An aspartate on a strand of the target stood out at this site, held by an arginine and a lysine of the starting binder and bordered by hydrophobic side chains. The target was the rRNA small subunit methyltransferase F RNA-binding PUA-like domain-containing protein from Candidatus Woesearchaeota, and the binder was a 64-residue minibinder.

Target sequence: MMKREFLRSREVKEFSRMVFEQWGAVPELFDKVVFVKSKDKIYIVNRDIERLDLGQLRINSYGIYIAELKNTQVRLSIEGSQLVGPVATKNIHEISESQLKDWLRGLDLSVDGNYDGFVILKCNGDFVGSGKFRDGVVFNYVPKARRLLDIH

Starting binder: MITVTYKINEIKPRKVFNKVYASATIEDSKGRKSTNDFIVIVAKGLSEEEIFEVGKEGFPFTEQ

Computed backbone of the complex, before any changes:
């Protein structure tokens, strides 16, 4: 009807478990927000959103997009990586400035390391998304609209 | 009517991109508000208008 789907407590715990399994930690912010799901995409908003009468507004039309569910794994958005990356203890990889430019242009990266599932990319203290790791490559999921290709 | 207002709080330069610290405030028809702070990574050299449009992508707003 008005709101499509706030995650219930059990669903939040399951999402948090998946994040913990992939990156070894869960950010404290997860206790201070509400989660919204539309299809496979996960959004967060401050809890005080619950005080508003949002009426007929579709729930998936607001909130900070942080993740997409991929079967049993989580792919973090750029913004999601900024939340999880600071606390991550595994599946996080430091890249060079040259690799950062390639990544933000939409290219897959060849990386040294061995990871499982989706890997958060970090450069000089900045977290810039995540990608699936396979055979020495982190695959790029930076959306076309978020790519830094403005020379075109 | 539900409205969303965006504000750029700070633009922090980094080597490859700029980090924009922004807020989005949702207000319902009775004047109740919820504000969410977020950070958006943007290209260097963008105008204020272009930065504003990227900031909105970090907190999407649907048509009423």
């Amino acid at each position: 009807m008005m709101k499509r789907e706030f995650l219930r407590s059990r669903e939040v715990k399951e999402f948090s478990r998946m994040v913990f399994e992939q990156w070894g930690a869960v950010p404290e912010l997860f206790d201070k927000v509400v989660f919204v799901k539309s299809k496979d995409k996960i959004y967060i908003v401050n809890r005080d959103i619950e005080r508003l009468d949002l009426g007929q507004l579709r729930i998936n039309s607001y909130g900070i997009y942080i993740a997409e569910l991929k079967n049993t794994q989580v792919r973090l958005s750029i913004e999601g990586s900024q939340l999880v990356g600071p606390v991550a203890t595994k599946n996080i990889h430091e890249i060079s400035e040259s690799q950062l430019k390639d990544w933000l242009r939409g290219l897959d990266l060849s990386v040294d390391g061995n990871y499982d599932g989706f890997v958060i990319l970090k450069c000089n203290g900045d977290f810039v998304g995540s990608g699936k790791f396979r055979d020495g490559v982190v695959f790029n999921y930076v959306p076309k609209a978020r790519r830094l290709l403005d020379i075109h | 009517m539900i409205t969303v207002t965006y504000k750029i709080n700070e633009i922090k330069p980094r080597k490859v991109f700029n980090k924009v610290y922004a807020s989005a405030t949702i207000e319902d028809s009775k004047g109740r508000k919820s504000t969410n702070d977020f950070i958006v990574i943007v290209a260097k050299g963008l105008s204020e208008e272009e930065i504003f449009e990227v900031g909105k992508e970090g907190f999407p707003f649907t048509e009423q």

All structures and effects on binding were a prediction model's plausible estimates, not measurements. Each variant carried mutations in the binder and was compared with the template, the best design up to that point.

## Variant 1

F17L, R32E and A43S were introduced together. F17 had rested on target L100, D126 and V128, R32 had touched L52, and A43 had grazed L148. According to the model, the mutations likely had little effect on binding, and they were not kept. L17 shifted to target L104, E32 retained L52 and S43 met L148, suggesting an even exchange of contacts.

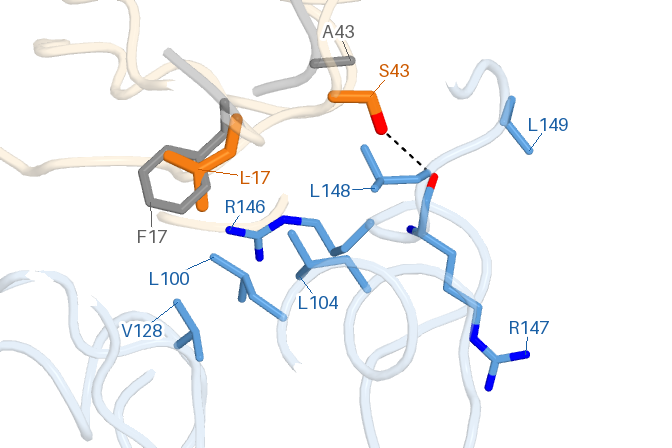
F17L and A43S are shown near target L100, L104, V128 and L148, with old side chains gray, new ones orange and target residues blue. The close-ups each come from a single predicted structure, whose polar contacts are dashed; only those that persist from model to model count as bonds in the text.

## Variant 2

N36G, I39E and Q64L replaced an asparagine touching target V45 and hydrogen-bonded to the N46 backbone, an isoleucine against Q82, and an unengaged glutamine. The changes decreased predicted affinity and were discarded. G36 had no stable partner and E39 only brushed target E79 and Q82, although L64 reached L57. Placing a carboxylate near target E79 may have been unfavorable.

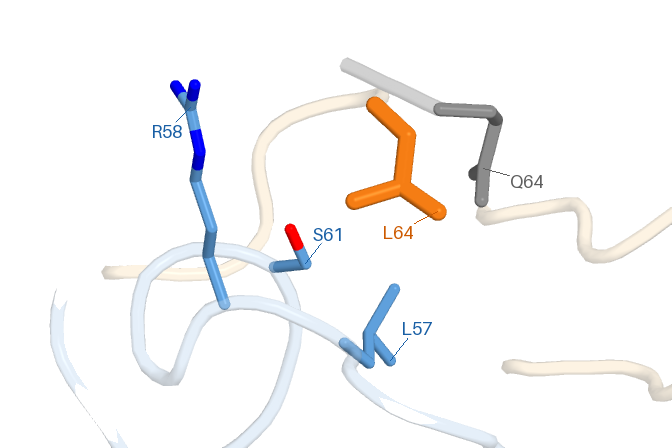
Q64L is shown with target L57, R58 and S61.

## Variant 3

F17E and I39H altered the ring on target L100, D126 and V128 and the isoleucine on Q82. Next to the template, this variant was predicted to bind far worse. H39 hydrogen-bonded to target Q82, but E17 lost the ring's packing and sat near D126, where like charges probably repelled.

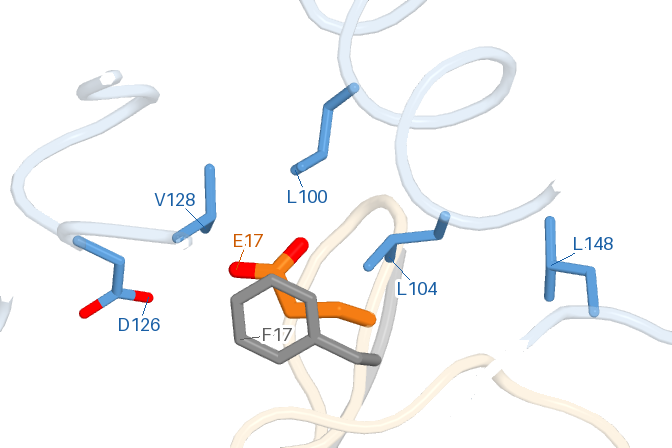
F17E is shown with target L100, D126 and V128.

## Variant 4

S34D was paired with E57D. S34 had hydrogen-bonded to target D48 and touched I49 and L52, while E57 had lain against R146. The model indicated that binding was likely unchanged, so the template stayed. D34 added target N46 and D57 added A145, perhaps offsetting the lost hydrogen bond and the new negative charge beside target D48.

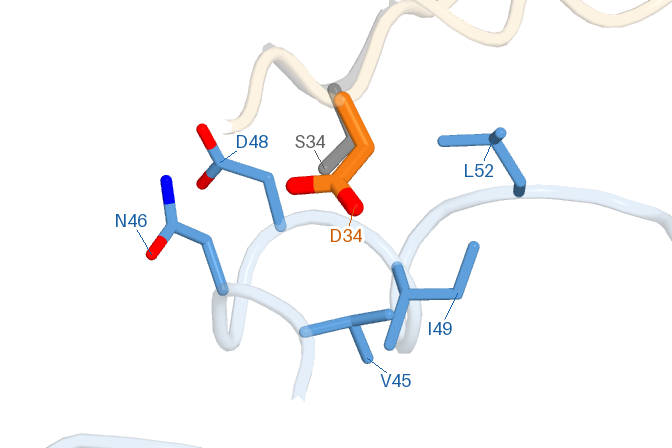
S34D is shown with target N46, D48, I49 and L52.

## Variant 5

D28I and S34H replaced an aspartate touching target L52 and bonded to the D53 backbone, and the serine bonded to D48. The changes sharply decreased predicted affinity. H34 formed hydrogen bonds with target N46, D48 and I49, but I28 could not bond to D53, and binder I2 and I26 left target L54 and L52, respectively. The bulkier histidine may have displaced neighboring packing.

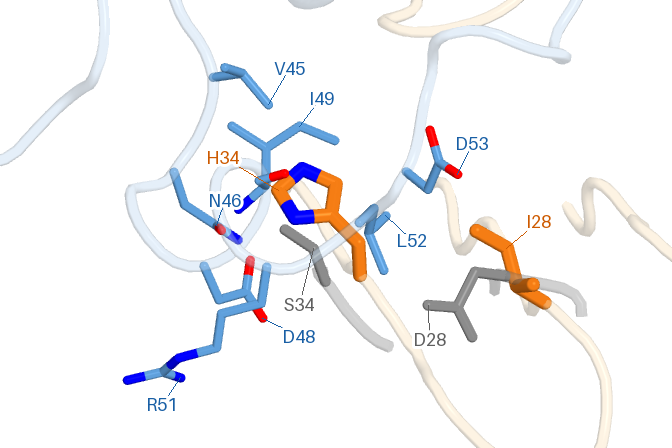
S34H and D28I are shown with target D48, L52 and D53.

## Variant 6

S34V, F52I and G58A changed the serine at target D48, a phenylalanine without steady contact, and a helical glycine skimming target G63, I64 and Y65. The variant was predicted to bind better and became the template. V34 fitted against target N46, D48, I49 and L52. A58 touched target E79 and formed a backbone hydrogen bond with Y65, while binder P60 paired with target Y62 and G63. Alanine may have steadied the helix for this pairing, though its effect was not isolated.

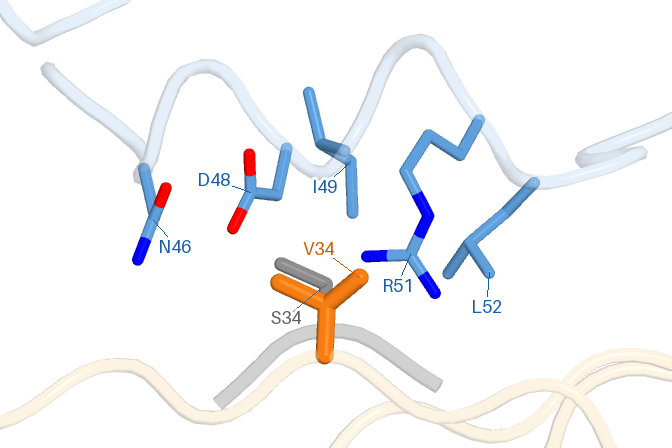
S34V is shown with target N46, D48, I49 and L52.

## Variant 7

Among I11V, I41L and I52Y, only I41L affected an interface residue, which had contacted target I78 and V128. By the model's account, the mutations likely diminished binding. L41 exchanged target V128 for Q82, and binder F17 and I39 lost target L104 and Q82, respectively. Leucine's different branching possibly disturbed its neighbors.

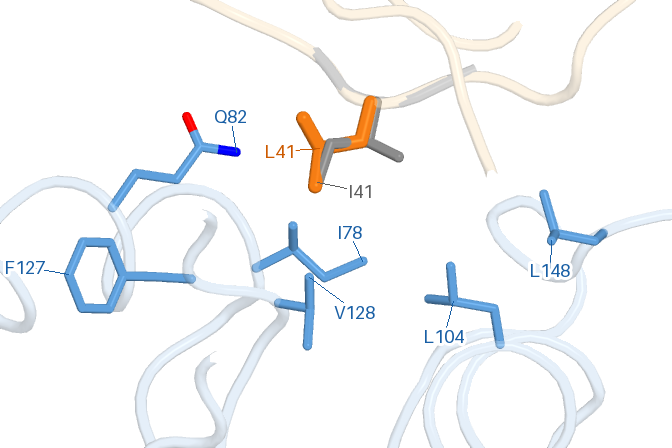
I41L is shown with target I78, Q82 and V128.

## Variant 8

V16Y and I41G replaced a valine against target L100, K101 and I151 and the isoleucine against I78 and V128. The changes greatly lowered computed affinity. Y16 touched target K101 and L149, G41 made only glancing contacts, and binder F17 lost target V128. An oversized ring and a flexible glycine in a strand may both have loosened this hydrophobic patch.

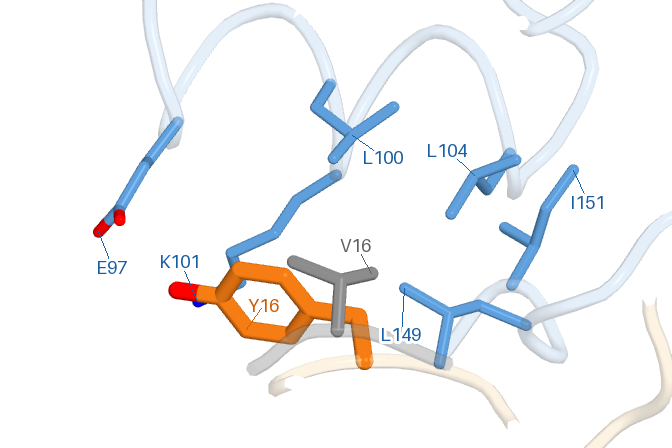
V16Y is shown with target L100, K101, L149 and I151.

## Variant 9

G55Q and E63I changed residues without steady target contacts. Compared with the template, the variant was expected to bind better, and both mutations were retained. I63 reached target L57, binder T62 hydrogen-bonded to target S61, and binder E57 met target R146. Isoleucine probably suited both the strand and its nonpolar partner, while Q55, still unengaged, may have stabilized the helix.

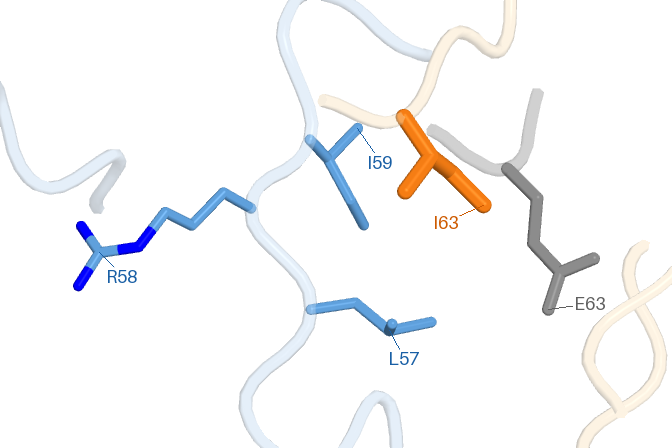
E63I is shown with target L57, R58 and I59, the old binder overlaid on the new pose.

## Variant 10

V34S and P60V replaced the valine against target N46, D48, I49 and L52 and a proline touching Y43 and S61. The model suggested that they likely enhanced binding, and both were carried forward. S34 regained its hydrogen bond to target D48, V60 kept Y43 and the backbone bond to G63, and binder I39 bonded through its backbone to target Q82. Either the restored hydroxyl or a less constrained backbone could have helped.

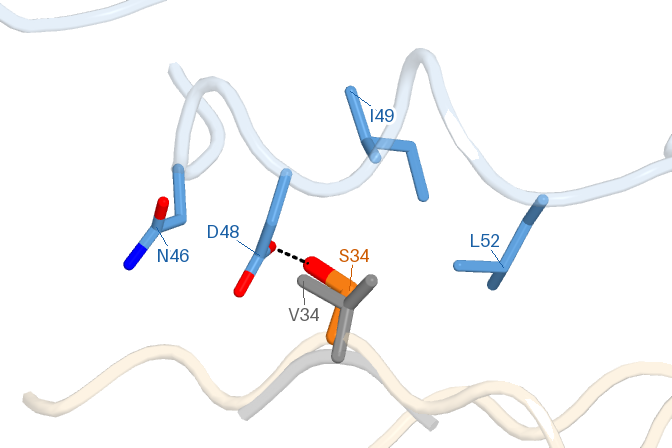
V34S is shown with target N46, D48, I49 and L52.

## Variant 11

S34Y, V60D and F61Y altered the serine at target D48, the valine on Y43, and a phenylalanine on I59 and Y62. The changes markedly reduced predicted affinity. Y34 lost target I49 and the D48 hydrogen bond, D60 left Y43, and Y61 left I59. Crowding at binder position 34 and added polarity at the other two were plausible causes.

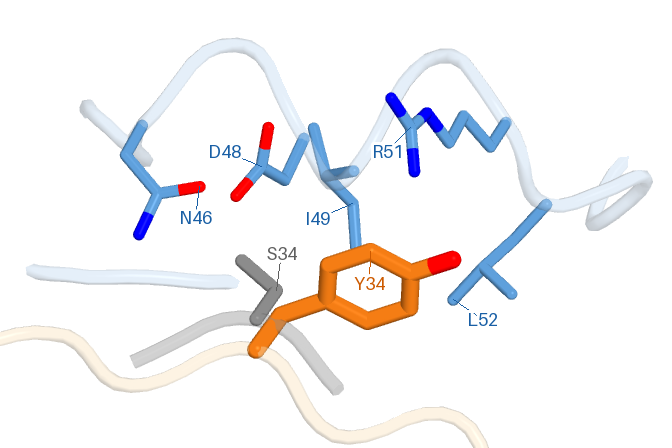
S34Y is shown with target D48, I49 and L52.

## Variant 12

F17M, R32Q and V60F changed the ring on target L100, L104, D126 and V128, the arginine at R51 and L52, and the valine on Y43. The variant was modelled as binding about as well as the template, which remained. M17 kept target L104 and D126, Q32 kept its bond to the R51 backbone, and F60 added Y65, possibly balancing the losses.

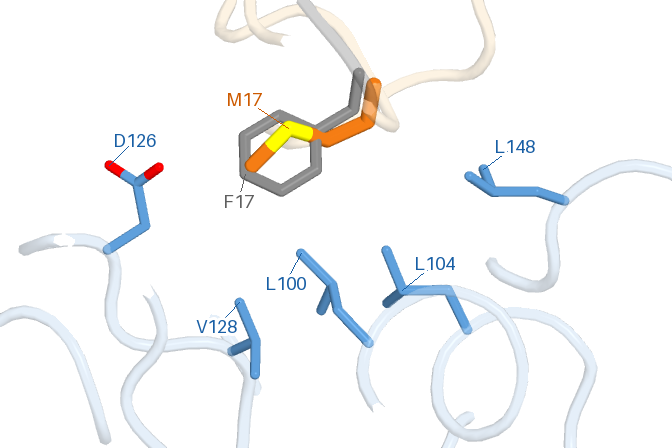
F17M is shown with target L100, L104, D126 and V128.

## Variant 13

I41N and E57Y replaced the isoleucine on target I78 and V128 and the glutamate on A145 and R146. In the model, they likely left binding unaffected, and neither was adopted. Y57 kept the same partners, whereas N41 merely skimmed the target. The contacts did not explain why this loss was tolerated.

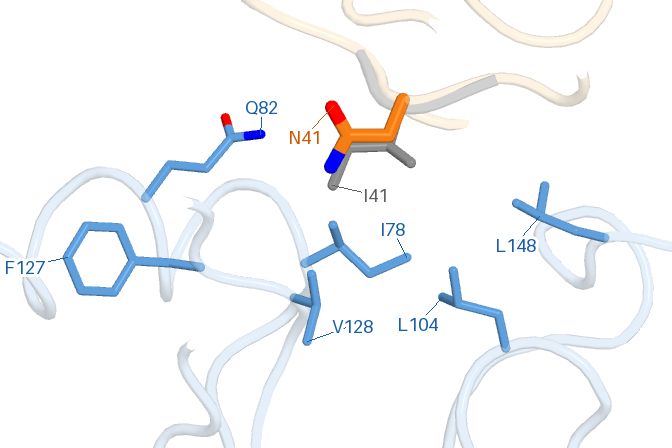
I41N is shown with target I78, Q82 and V128.

## Variant 14

V16L, N36G and I63Q altered the valine on target E97, L100, K101 and I151, the asparagine at V45 and N46, and the isoleucine now on I59. The changes did not appreciably alter predicted affinity and were dropped. L16 retained target L100 and K101, G36 disengaged, and Q63 made only faint contacts. The lost interactions therefore seemed dispensable in this template.

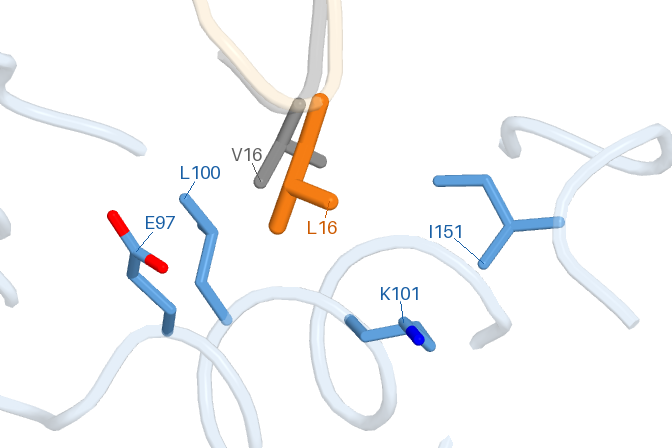
V16L is shown with target E97, L100, K101 and I151.

## Variant 15

R32A and F59L replaced the arginine touching target L52 and bonded to the R51 backbone, and a phenylalanine over G63 and I64. Relative to the template, the variant was predicted to bind much worse. Both new residues kept their packing partners, but the bond to target R51 disappeared, as did that between binder I39 and target Q82. Leucine may also have covered the target glycine less well than a flat ring.

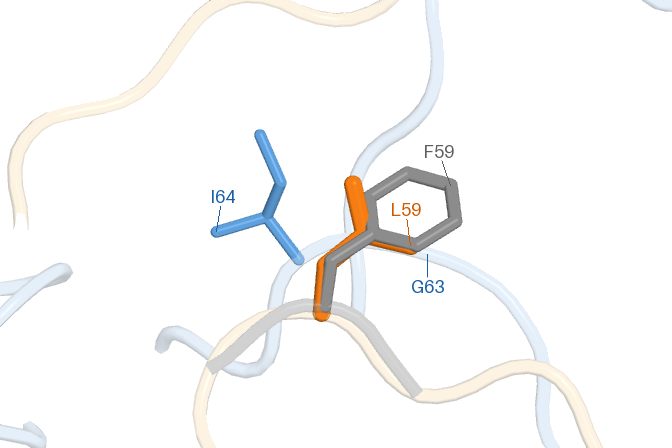
F59L is shown with target G63 and I64.

## Variant 16

V42L, F59M and Q64F changed a valine grazing target L148, the ring over G63 and I64, and a glutamine paired with the R58 backbone. According to the model, they likely weakened binding. L42 had no steady partner, M59 kept the ring's partners, and F64 added target N60. The contacts offered no clear cause, although a second decline on replacing F59 hinted that its ring mattered.

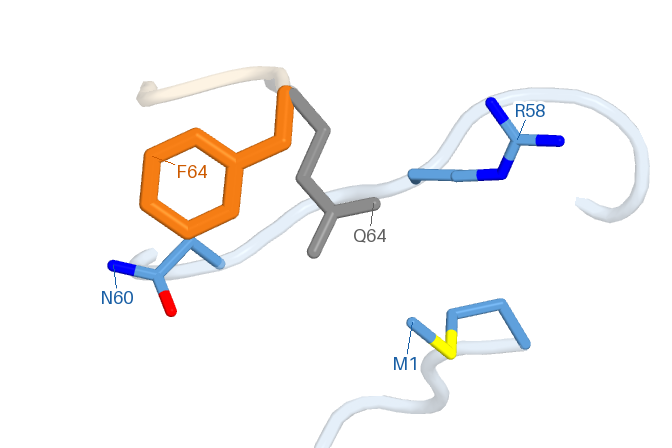
Q64F is shown with target M1, R58 and N60.

## Variant 17

I2M and T62L replaced an isoleucine on target L54 and L57 and a threonine hydrogen-bonded to N60 and S61. The changes left computed affinity about the same and were not kept. M2 retained both target leucines, and L62 retained a backbone bond to target S61, which perhaps sufficed to hold the strand.

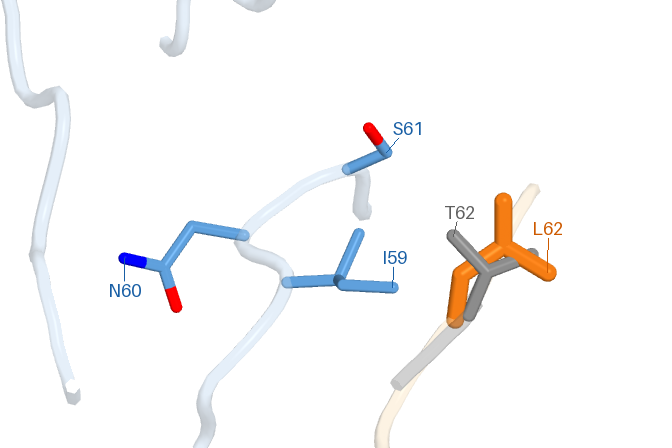
T62L is shown with target I59, N60 and S61.

## Resulting design

The best design was variant 10, which differed from the start by G55Q, F52I, G58A, P60V and E63I, with position 34 back at serine. It was predicted to bind far better than the starting binder, through a confidently modelled interface.

Final binder: MITVTYKINEIKPRKVFNKVYASATIEDSKGRKSTNDFIVIVAKGLSEEEIIEVQKEAFVFTIQ

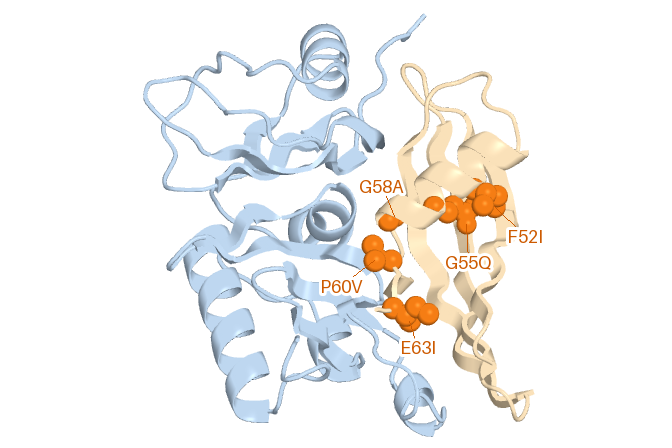
The final complex is shown with the target pale blue, the binder pale orange and side chains differing from the start as orange spheres.

## What the predictions favored

The predictions favored backbone pairing between binder residues 58 to 64 and target residues 58 to 65, supported by nonpolar binder side chains: a small A58, aromatic F59 and F61, and branched V60 and I63. Elsewhere, they favored hydrophobic residues at binder positions 16 and 17 against the patch around target L100 and L104, with binder R14 and K19 left to pair with target D126. Binder position 34 suited a compact side chain, and D28 and R32 supplied hydrogen bonds to the nearby target backbone. Binder I41 packed against target I78 and V128, although asparagine was tolerated there.

Poorer predictions accompanied acidic residues at binder positions 17, 39 or 60, rings at 16 or 34, leucine or glycine at 41, loss of hydrogen bonding at 28 or 32, and loss of the ring at 59. Because every variant combined mutations, each of these preferences remained an inference.